# Designing a nanobody against a MerR regulator

The target is a DNA-binding transcriptional MerR regulator from Comamonadaceae.

Target sequence: MRIGELARRTGTTPKALRLYEARGLLGTVARAGSYRQYGEQDVVQVQLIRQAQALGFRLSQLDGLNALHTPAGWTHIATLVATRRAAVARELERLQALAHELATLEAQLHTCDSHPLHLPCAA

Starting nanobody, numbered sequentially along the chain: QVQLQESGGGLVQPGGSLRLSCAASGLTRSPAAMGWFRQAPGKEREFVAMIIWLFGITDYADSVKGRFTISRDNGKNTVYLQMDSLKPEDTAVYYCAAARYWNNLYRELGGYDSWGQGTQVTVSS

Predicted structure:
């Protein structure tokens, strides 16, 4: 198939696919005459790239994705996933702490000082 | 040494269903991909389906799309092939294959470094 059909089947654009190719993420692309000829394996490869991007990986972090045919390449991707998971875990902790601080502040703003003299609810 | 054991083959009528299983042993970690190939008498072994372990991405031969479903069990390094709406042309020996490392050759025999012994599937009246 040509680049336009690959883009349609994967929900991408020809521009994105050429960027993937320029970064070495599509491996060796066969040719039919002067045109690039893509196969079903390229559909799956593009789906893999898109799933990685959906998890928050930048394209620059996916260099050598075709090197997953080696132990070193596999270890590299596993390390990237572990690092990303740890970073997400830290951000989750930070956001939970922020949520607790906001809930405390909200409660303080709804809790007026109640005493014999009527005073406005103010900091 | 990686070993693959297929099971679930047999004789079935047209329109029937079978479920193949393939268990991988001798792996120090999960395979990068597992797949199914088949070989009818007098024909070359051909791609049927595969699954990539990383994201569970699947691919199918056009001849089986919509009828066959590949799935996996992460905890057991096992793949399944659910074969529905079986046709006489599905008659073949079905081979399980595994790749220790991911590659772009998974539709080809050379994309896999381990093979099972095969299980016979026969679809006839």
């Amino acid at each position: 198939m040509r680049i336009g059909e690959l883009a349609r089947r994967t929900g991408t654009t020809p521009k994105a696919l050429r960027l993937y190719e320029a970064r070495g993420l599509l491996g060796t692309v066969a040719r039919a005459g002067s045109y690039r000829q893509y196969g079903e394996q390229d559909v799956v490869q593009v789906q893999l790239i898109r799933q990685a991007q959906a998890l928050g990986f930048r394209l620059s972090q996916l260099d050598g994705l075709n090197a997953l045919h080696t132990p070193a390449g596999w270890t590299h991707i596993a390390t990237l996933v572990a690092t990303r998971r740890a970073a997400v875990a830290r951000e989750l902790e930070r956001l939970q702490a922020l949520a607790h601080e906001l809930a405390t502040l909200e409660a303080q703003l709804h809790t007026c000082d109640s005493h014999p003299l009527h005073l406005p609810c103010a900091a | 040494q990686v070993q693959l054991q297929e099971s679930g083959g047999g004789l079935v009528q047209p329109g029937g269903s079978l479920r193949l299983s393939c268990a991988a042993s001798g792996l120090t970690r999960s395979p990068a991909a597992m797949g199914w190939f088949r070989q009818a008498p007098g024909k070359e072994r051909e791609f049927v389906a595969m699954i990539i372990w990383l994201f569970g991405i699947t691919d199918y031969a056009d001849s089986v799309k919509g009828r066959f479903t590949i799935s996996r069990d992460n905890g057991k390094n096992t793949v399944y092939l659910q074969m529905d709406s079986l046709k006489p042309e599905d008659t073949a020996v079905y081979y399980c294959a595994a790749a220790r490392y991911w590659n772009n050759l998974y539709r080809e025999l050379g994309g896999y470094d381990s093979w099972g012994q095969g299980t016979q599937v026969t679809v006839s009246s």

Every structure and outcome here comes from computation, and none reflects a measured affinity.

## 1. Positions 101 and 106

Q: What happens with lysine in place of both Tyr101 and Tyr106 in the binder's CDR3?

A: The pair is predicted to impair binding. Tyr101 rests against target His69, Thr70 and Pro71, while Tyr106 lies on Gln41 and Val44 and hydrogen-bonds to the backbone of Glu40 and Gln41. Flexible, charged lysines may be poor substitutes for these rings, but the mutant cannot be placed reliably. The starting design remains the parent.

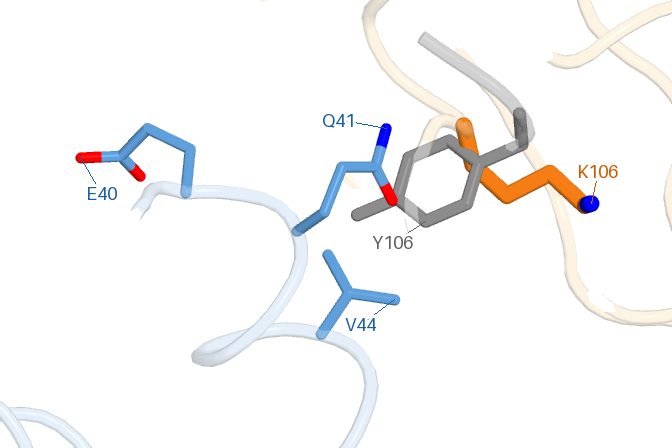
Lysine in place of Tyr106 near Glu40, Gln41 and Val44, with the old side chain gray, the new one orange and target residues blue. Only one of the repeated predictions is pictured each time, with dashes for its possible hydrogen bonds; only those that persist from model to model count as bonds in the text.

## 2. Position 104

Q: What does arginine in place of Asn104 do in CDR3?

A: It is predicted to be beneficial. Asn104 hydrogen-bonds through its backbone to target Gln41. The longer, positively charged arginine forms a salt bridge with target Asp42 and a hydrogen bond to the Leu26 backbone, which plausibly outweigh the loss of binder Arg107's salt bridge to Glu40. This design becomes the parent.

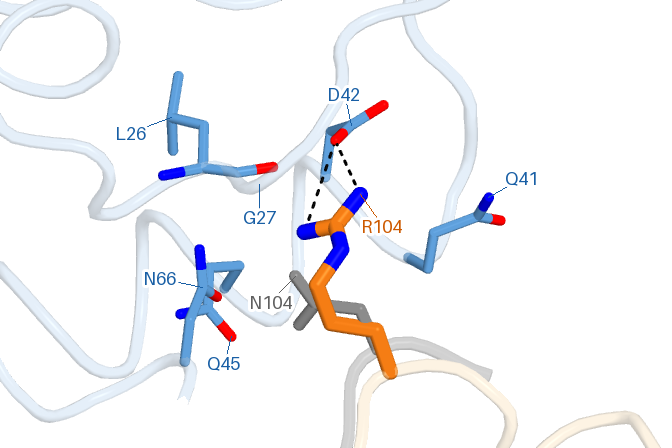
Arginine in place of Asn104, with target Leu26, Gln41 and Asp42.

## 3. Positions 29 and 104

Q: How about proline in place of Arg29 in CDR1, with tyrosine in place of Arg104?

A: The combination is predicted to be neutral. Pro29 only grazes target Trp74, which Arg29 leans on. Tyr104 gives up the salt bridge but hydrogen-bonds to target Asp42 and the Gly27 backbone, and its ring meets Gly27, Gln41 and Gln45. That suggests a long polar side chain can serve here without a charge. Neither mutation is kept.

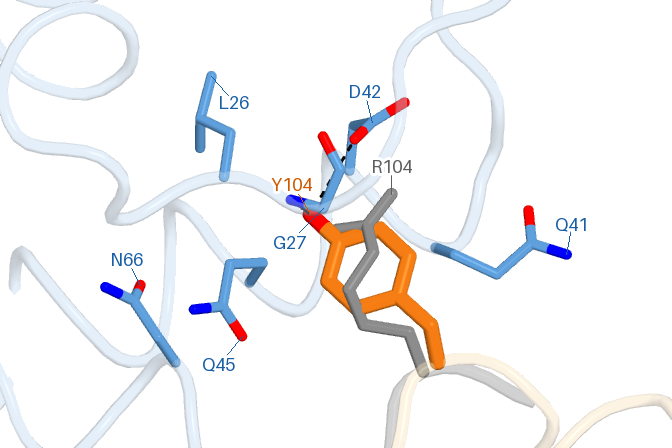
Tyrosine in place of Arg104, with target Gly27, Gln41, Asp42 and Gln45.

## 4. Positions 104 and 106

Q: What follows from proline in place of Arg104 and arginine in place of Tyr106?

A: Together they are predicted to be strongly deleterious, and the parent stands. No dependable binding arrangement emerges. Proline cannot reproduce arginine's bonds to target Asp42 and Leu26, and position 106 loses the ring that covers Gln41 and Val44. Either could be responsible.

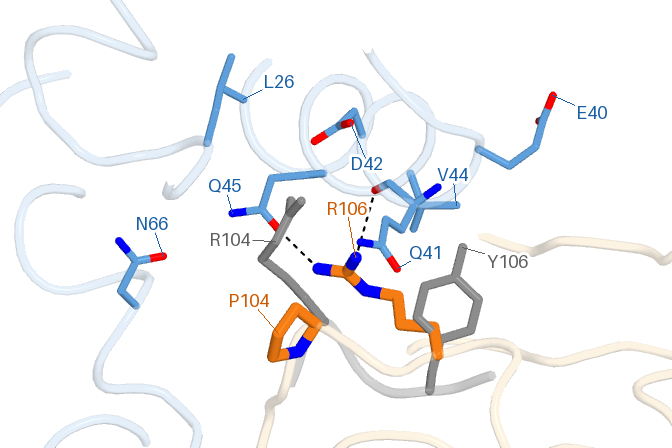
Proline in place of Arg104 and arginine in place of Tyr106, with target Leu26, Gln41, Asp42 and Val44.

## 5. Position 106

Q: What is the effect of phenylalanine in place of Tyr106?

A: Binding is predicted to be impaired, so tyrosine stays. Phenylalanine retains the ring but lacks the hydroxyl, the likely donor in this parent's hydrogen bond to the target's Gln41 backbone. The ring alone appears insufficient, although the mutant's placement is too uncertain to show its contacts.

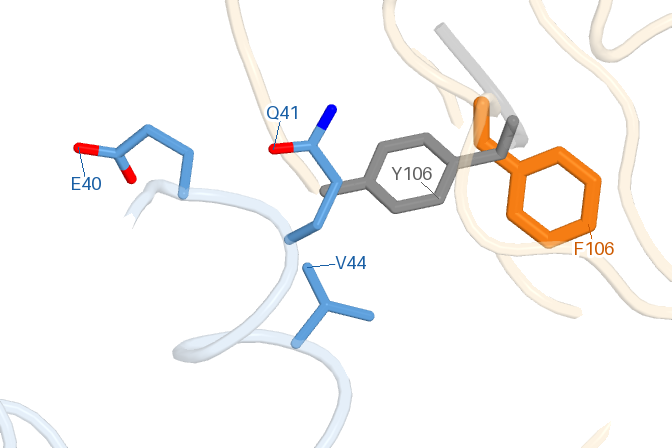
Phenylalanine in place of Tyr106, with target Glu40, Gln41 and Val44.

## 6. Positions 52 and 102

Q: How does the binder fare with threonine in place of Ile52 in CDR2 and tyrosine in place of Trp102 in CDR3?

A: This pair is predicted to improve binding. Ile52 sits against target Val44, whereas threonine only brushes Val44 and Leu48. Tyr102 preserves tryptophan's backbone-to-backbone hydrogen bonds with target Leu68 and His69, still touches Val44 and Leu68, and adds Leu48. The smaller ring may fit this hydrophobic patch better, but neither mutation is tested alone. Both enter the parent.

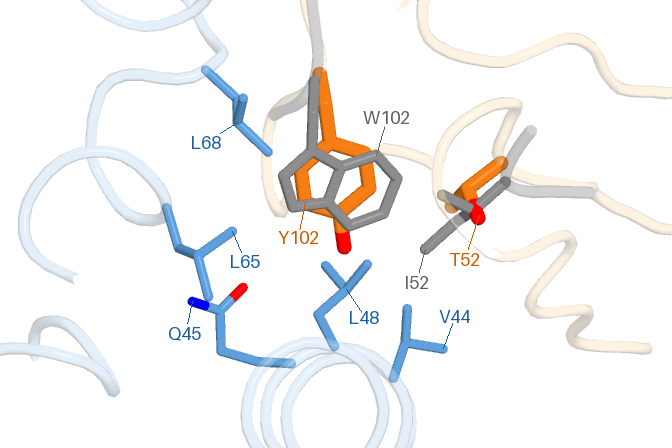
Threonine in place of Ile52 and tyrosine in place of Trp102, with target Val44, Leu48 and Leu68.

## 7. Position 59

Q: What comes of asparagine in place of Asp59 in CDR2?

A: The mutation is predicted to be deleterious. Asp59 lies near the similarly charged target Glu40, and asparagine turns that potential repulsion into a hydrogen bond while staying against Val44. Yet despite some new contacts elsewhere, binder Lys65 and Arg104 lose their salt bridges to Glu40 and Asp42, and Tyr106 loses its bond to the Glu40 backbone. Those losses may outweigh the local gain. Asp59 is retained.

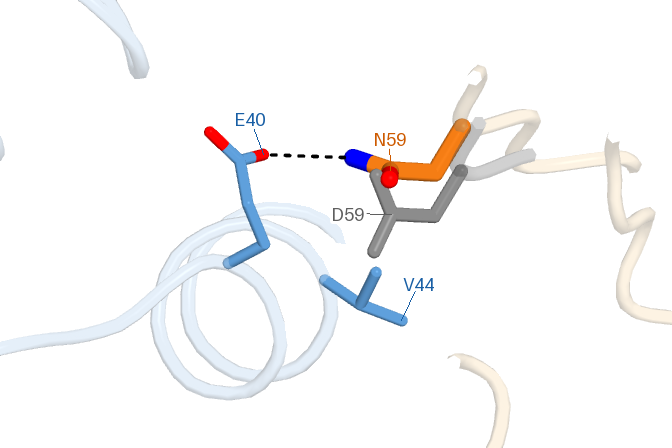
Asparagine in place of Asp59, with target Glu40 and Val44.

## 8. Position 101

Q: What happens with leucine in place of Tyr101?

A: It is predicted to impair binding, and the parent is unchanged. Leucine meets the same target loop residues, His69, Thr70 and Pro71, so the local contacts do not explain the result. Farther away, binder Met50 and Asp59 leave Val44, and the salt bridge to Glu40 passes from Lys65 to Arg107.

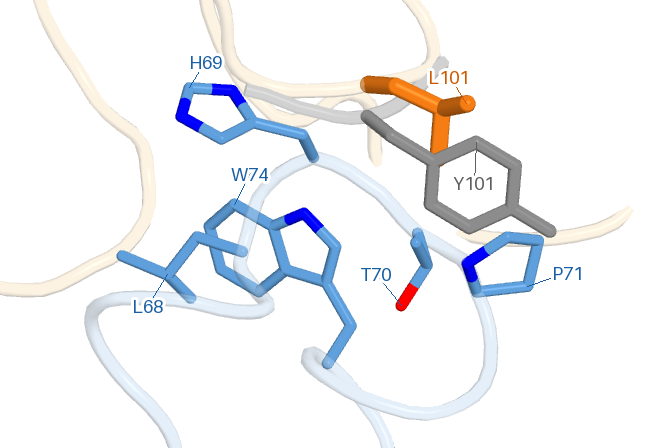
Leucine in place of Tyr101, with target His69, Thr70 and Pro71.

## 9. Position 106

Q: With Thr52 and Tyr102 now in the parent, what does phenylalanine in place of Tyr106 do?

A: The prediction is again deleterious. Tyr106 bonds to the target's Glu40 backbone and covers Gln41 and Val44, but phenylalanine makes no consistent contact. Binder Tyr102 also loses its backbone bond to His69. The hydroxyl probably anchors the ring, and the parent keeps it.

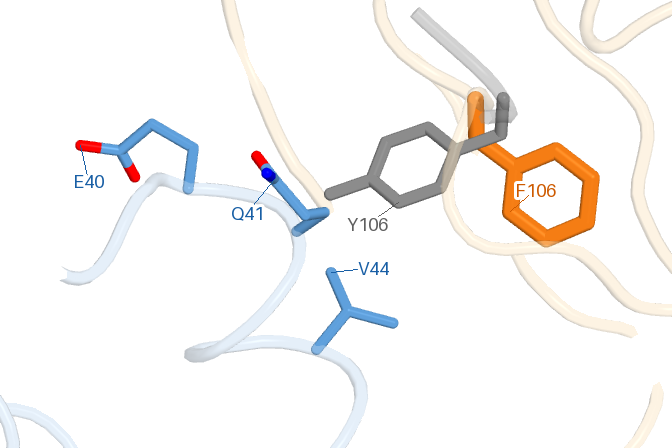
Phenylalanine in place of Tyr106, beside target Glu40, Gln41 and Val44.

## 10. Positions 52 and 101

Q: What about serine in place of Thr52, plus phenylalanine in place of Tyr101?

A: These are predicted to impair binding severely, and both are dropped. Serine removes a methyl group from a side chain already scarcely reaching target Val44 and Leu48. Phenylalanine removes the hydroxyl from the ring beside His69, Thr70 and Pro71. With no trustworthy model of the complex, the size of the effect is unexplained.

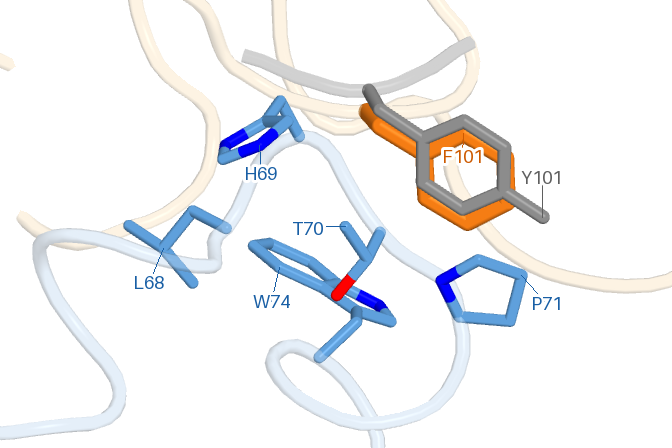
Phenylalanine in place of Tyr101, with target His69, Thr70 and Pro71.

## 11. Positions 104 and 106

Q: How does serine in place of Arg104 combine with arginine in place of Tyr106?

A: A large impairment of binding is predicted, leaving the parent as it is. Serine is probably too short to link target Asp42 and Leu26, and arginine offers no aromatic face to Val44. The mutant's position on the target is unresolved, so both explanations are tentative.

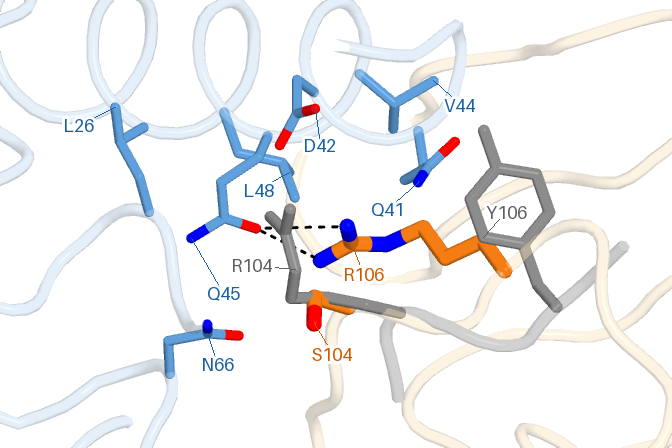
Serine in place of Arg104 and arginine in place of Tyr106, with target Leu26, Gln41, Asp42 and Val44.

## 12. Position 52

Q: What does leucine in place of Thr52 change?

A: It is predicted to improve binding. Threonine's marginal touch on target Val44 and Leu48 gives way to firm contact with Leu48. A longer, nonpolar side chain seems to suit this helix surface, even though binder Phe55 loses touch with target Ala52. Leu52 is carried forward.

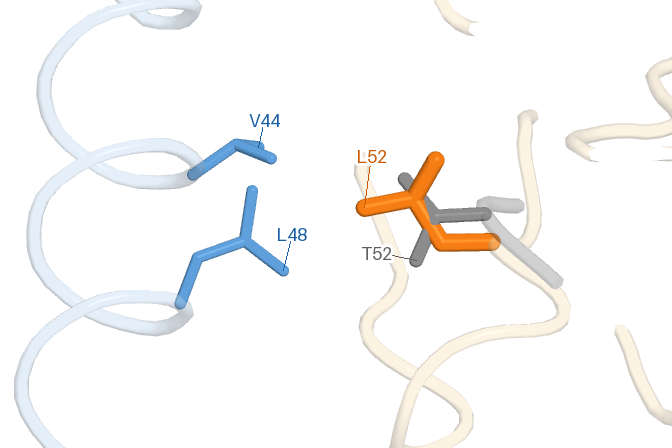
Leucine in place of Thr52, with target Val44 and Leu48.

## 13. Positions 101 and 106

Q: On this parent, what results from leucine in place of Tyr101 and phenylalanine in place of Tyr106?

A: The pair is predicted to be deleterious. Leu101 holds target His69, Thr70 and Pro71 but misses Trp74, which tyrosine reaches here. Phe106 loses the Glu40 backbone bond and Val44, and only skims Gln41. This echoes the earlier phenylalanine designs, though leucine may contribute. Neither is adopted.

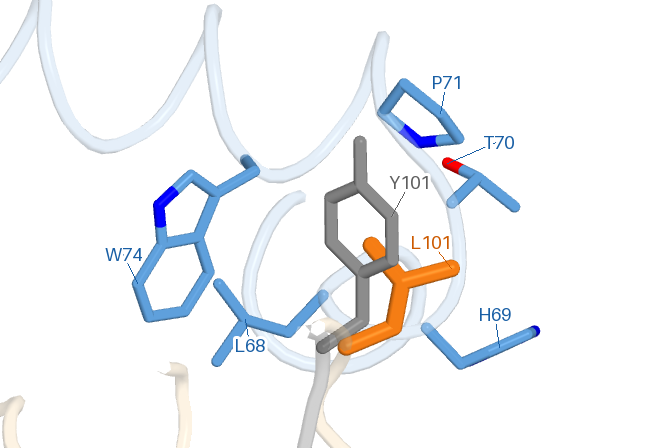
Leucine in place of Tyr101, with target His69, Thr70, Pro71 and Trp74.

## 14. Positions 101 and 111

Q: And leucine in place of Tyr101 with serine in place of Gly111, also in CDR3?

A: This combination is predicted to be beneficial and becomes the parent. Leu101 again keeps the target loop and gives up Trp74, while binder Phe55 regains target Ala52. Neither glycine nor serine at 111 makes a lasting target contact, so the contacts explain little. Serine might restrict CDR3's flexibility, but it cannot take sole credit, since the test of leucine alone uses a different parent.

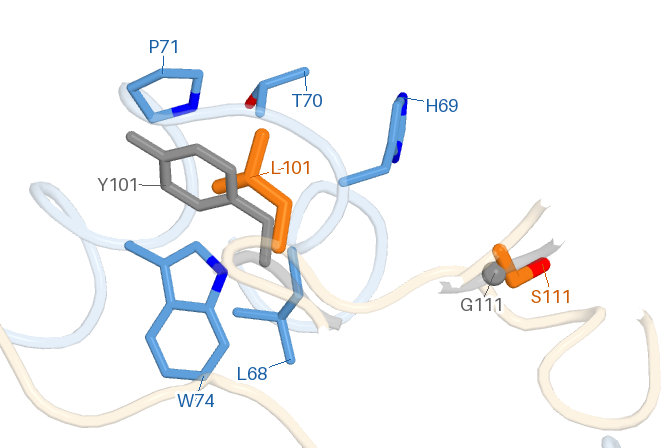
Leucine in place of Tyr101 and serine in place of Gly111, with target His69, Thr70, Pro71 and Trp74.

## 15. Positions 52 and 102

Q: What happens with tyrosine in place of Leu52 and tryptophan in place of Tyr102?

A: They are predicted to be highly deleterious, so the parent stays. Position 52 trades target Leu48 for Val44. Trp102 adds contact with Gln45 and Leu48 and retains the Leu68 backbone bond, but loses the one to His69. Enlarging both side chains may crowd the patch and disturb that pairing.

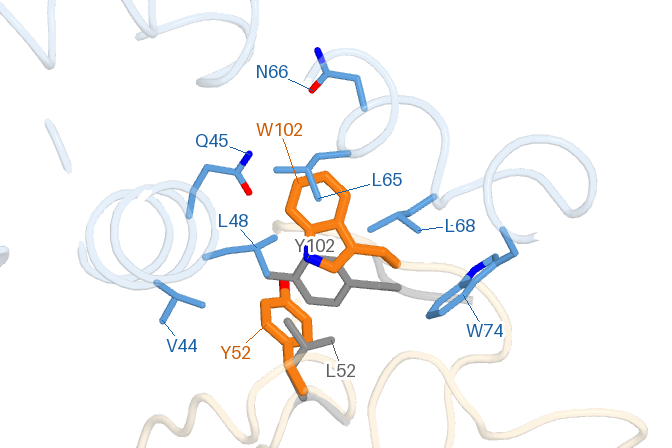
Tyrosine in place of Leu52 and tryptophan in place of Tyr102, with target Val44, Gln45, Leu48 and Leu68.

## 16. Positions 101 and 104

Q: What about restoring the starting residues, with tyrosine in place of Leu101 and asparagine in place of Arg104?

A: The reversal is predicted to impair binding sharply and is not kept. Tyr101 recovers target Trp74, but Asn104 hardly reaches Gln41, forfeiting arginine's contacts with Asp42, Leu26 and Gln45. Design 2 points to the loss of arginine as a likely cause, though tyrosine's share is unknown.

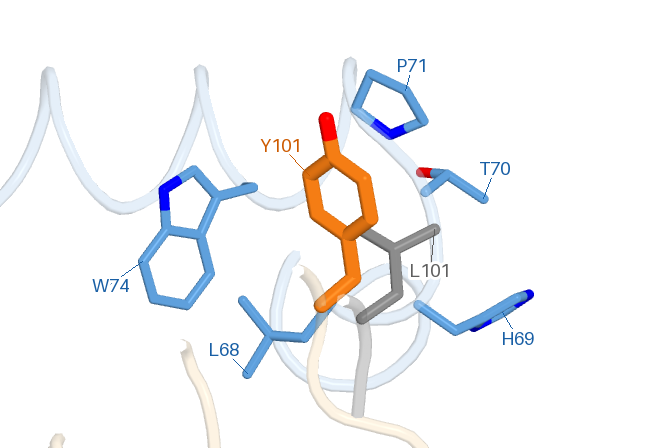
Tyrosine in place of Leu101, with target His69, Thr70, Pro71 and Trp74.

## What this target wants

Design 14 is the best overall, carrying Leu52, Leu101, Tyr102, Arg104 and Ser111. It is predicted to bind far better than the start, with moderate confidence in the modelled interface.

Final sequence: QVQLQESGGGLVQPGGSLRLSCAASGLTRSPAAMGWFRQAPGKEREFVAMILWLFGITDYADSVKGRFTISRDNGKNTVYLQMDSLKPEDTAVYYCAAARLYNRLYRELGSYDSWGQGTQVTVSS

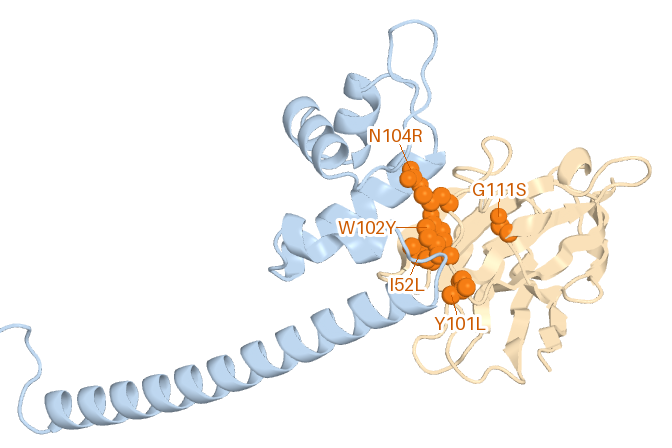
The final complex, with the target pale blue, the binder pale orange and side chains that differ from the start as orange spheres.

The predictions favor hydrophobic CDR2 side chains around target Leu48: leucine rather than threonine at 52, alongside the unaltered Leu54, Phe55 and Ile57. In CDR3, they favor Tyr102, whose backbone pairs with target Leu68 and His69. Position 101 covers His69 to Pro71 with tyrosine or leucine, and leucine comes out ahead only with Leu52 and Ser111 present.

Around target Glu40 to Gln45, the predictions favor a long polar side chain at 104, with arginine reaching Asp42 and the Leu26 backbone. At 106 they favor tyrosine, which supplies both a ring and a hydrogen bond.

They argue against replacing Tyr106 with phenylalanine or a basic residue, shortening Arg104, enlarging positions 52 and 102 together, or using asparagine at 59 to relieve its apparent repulsion with target Glu40.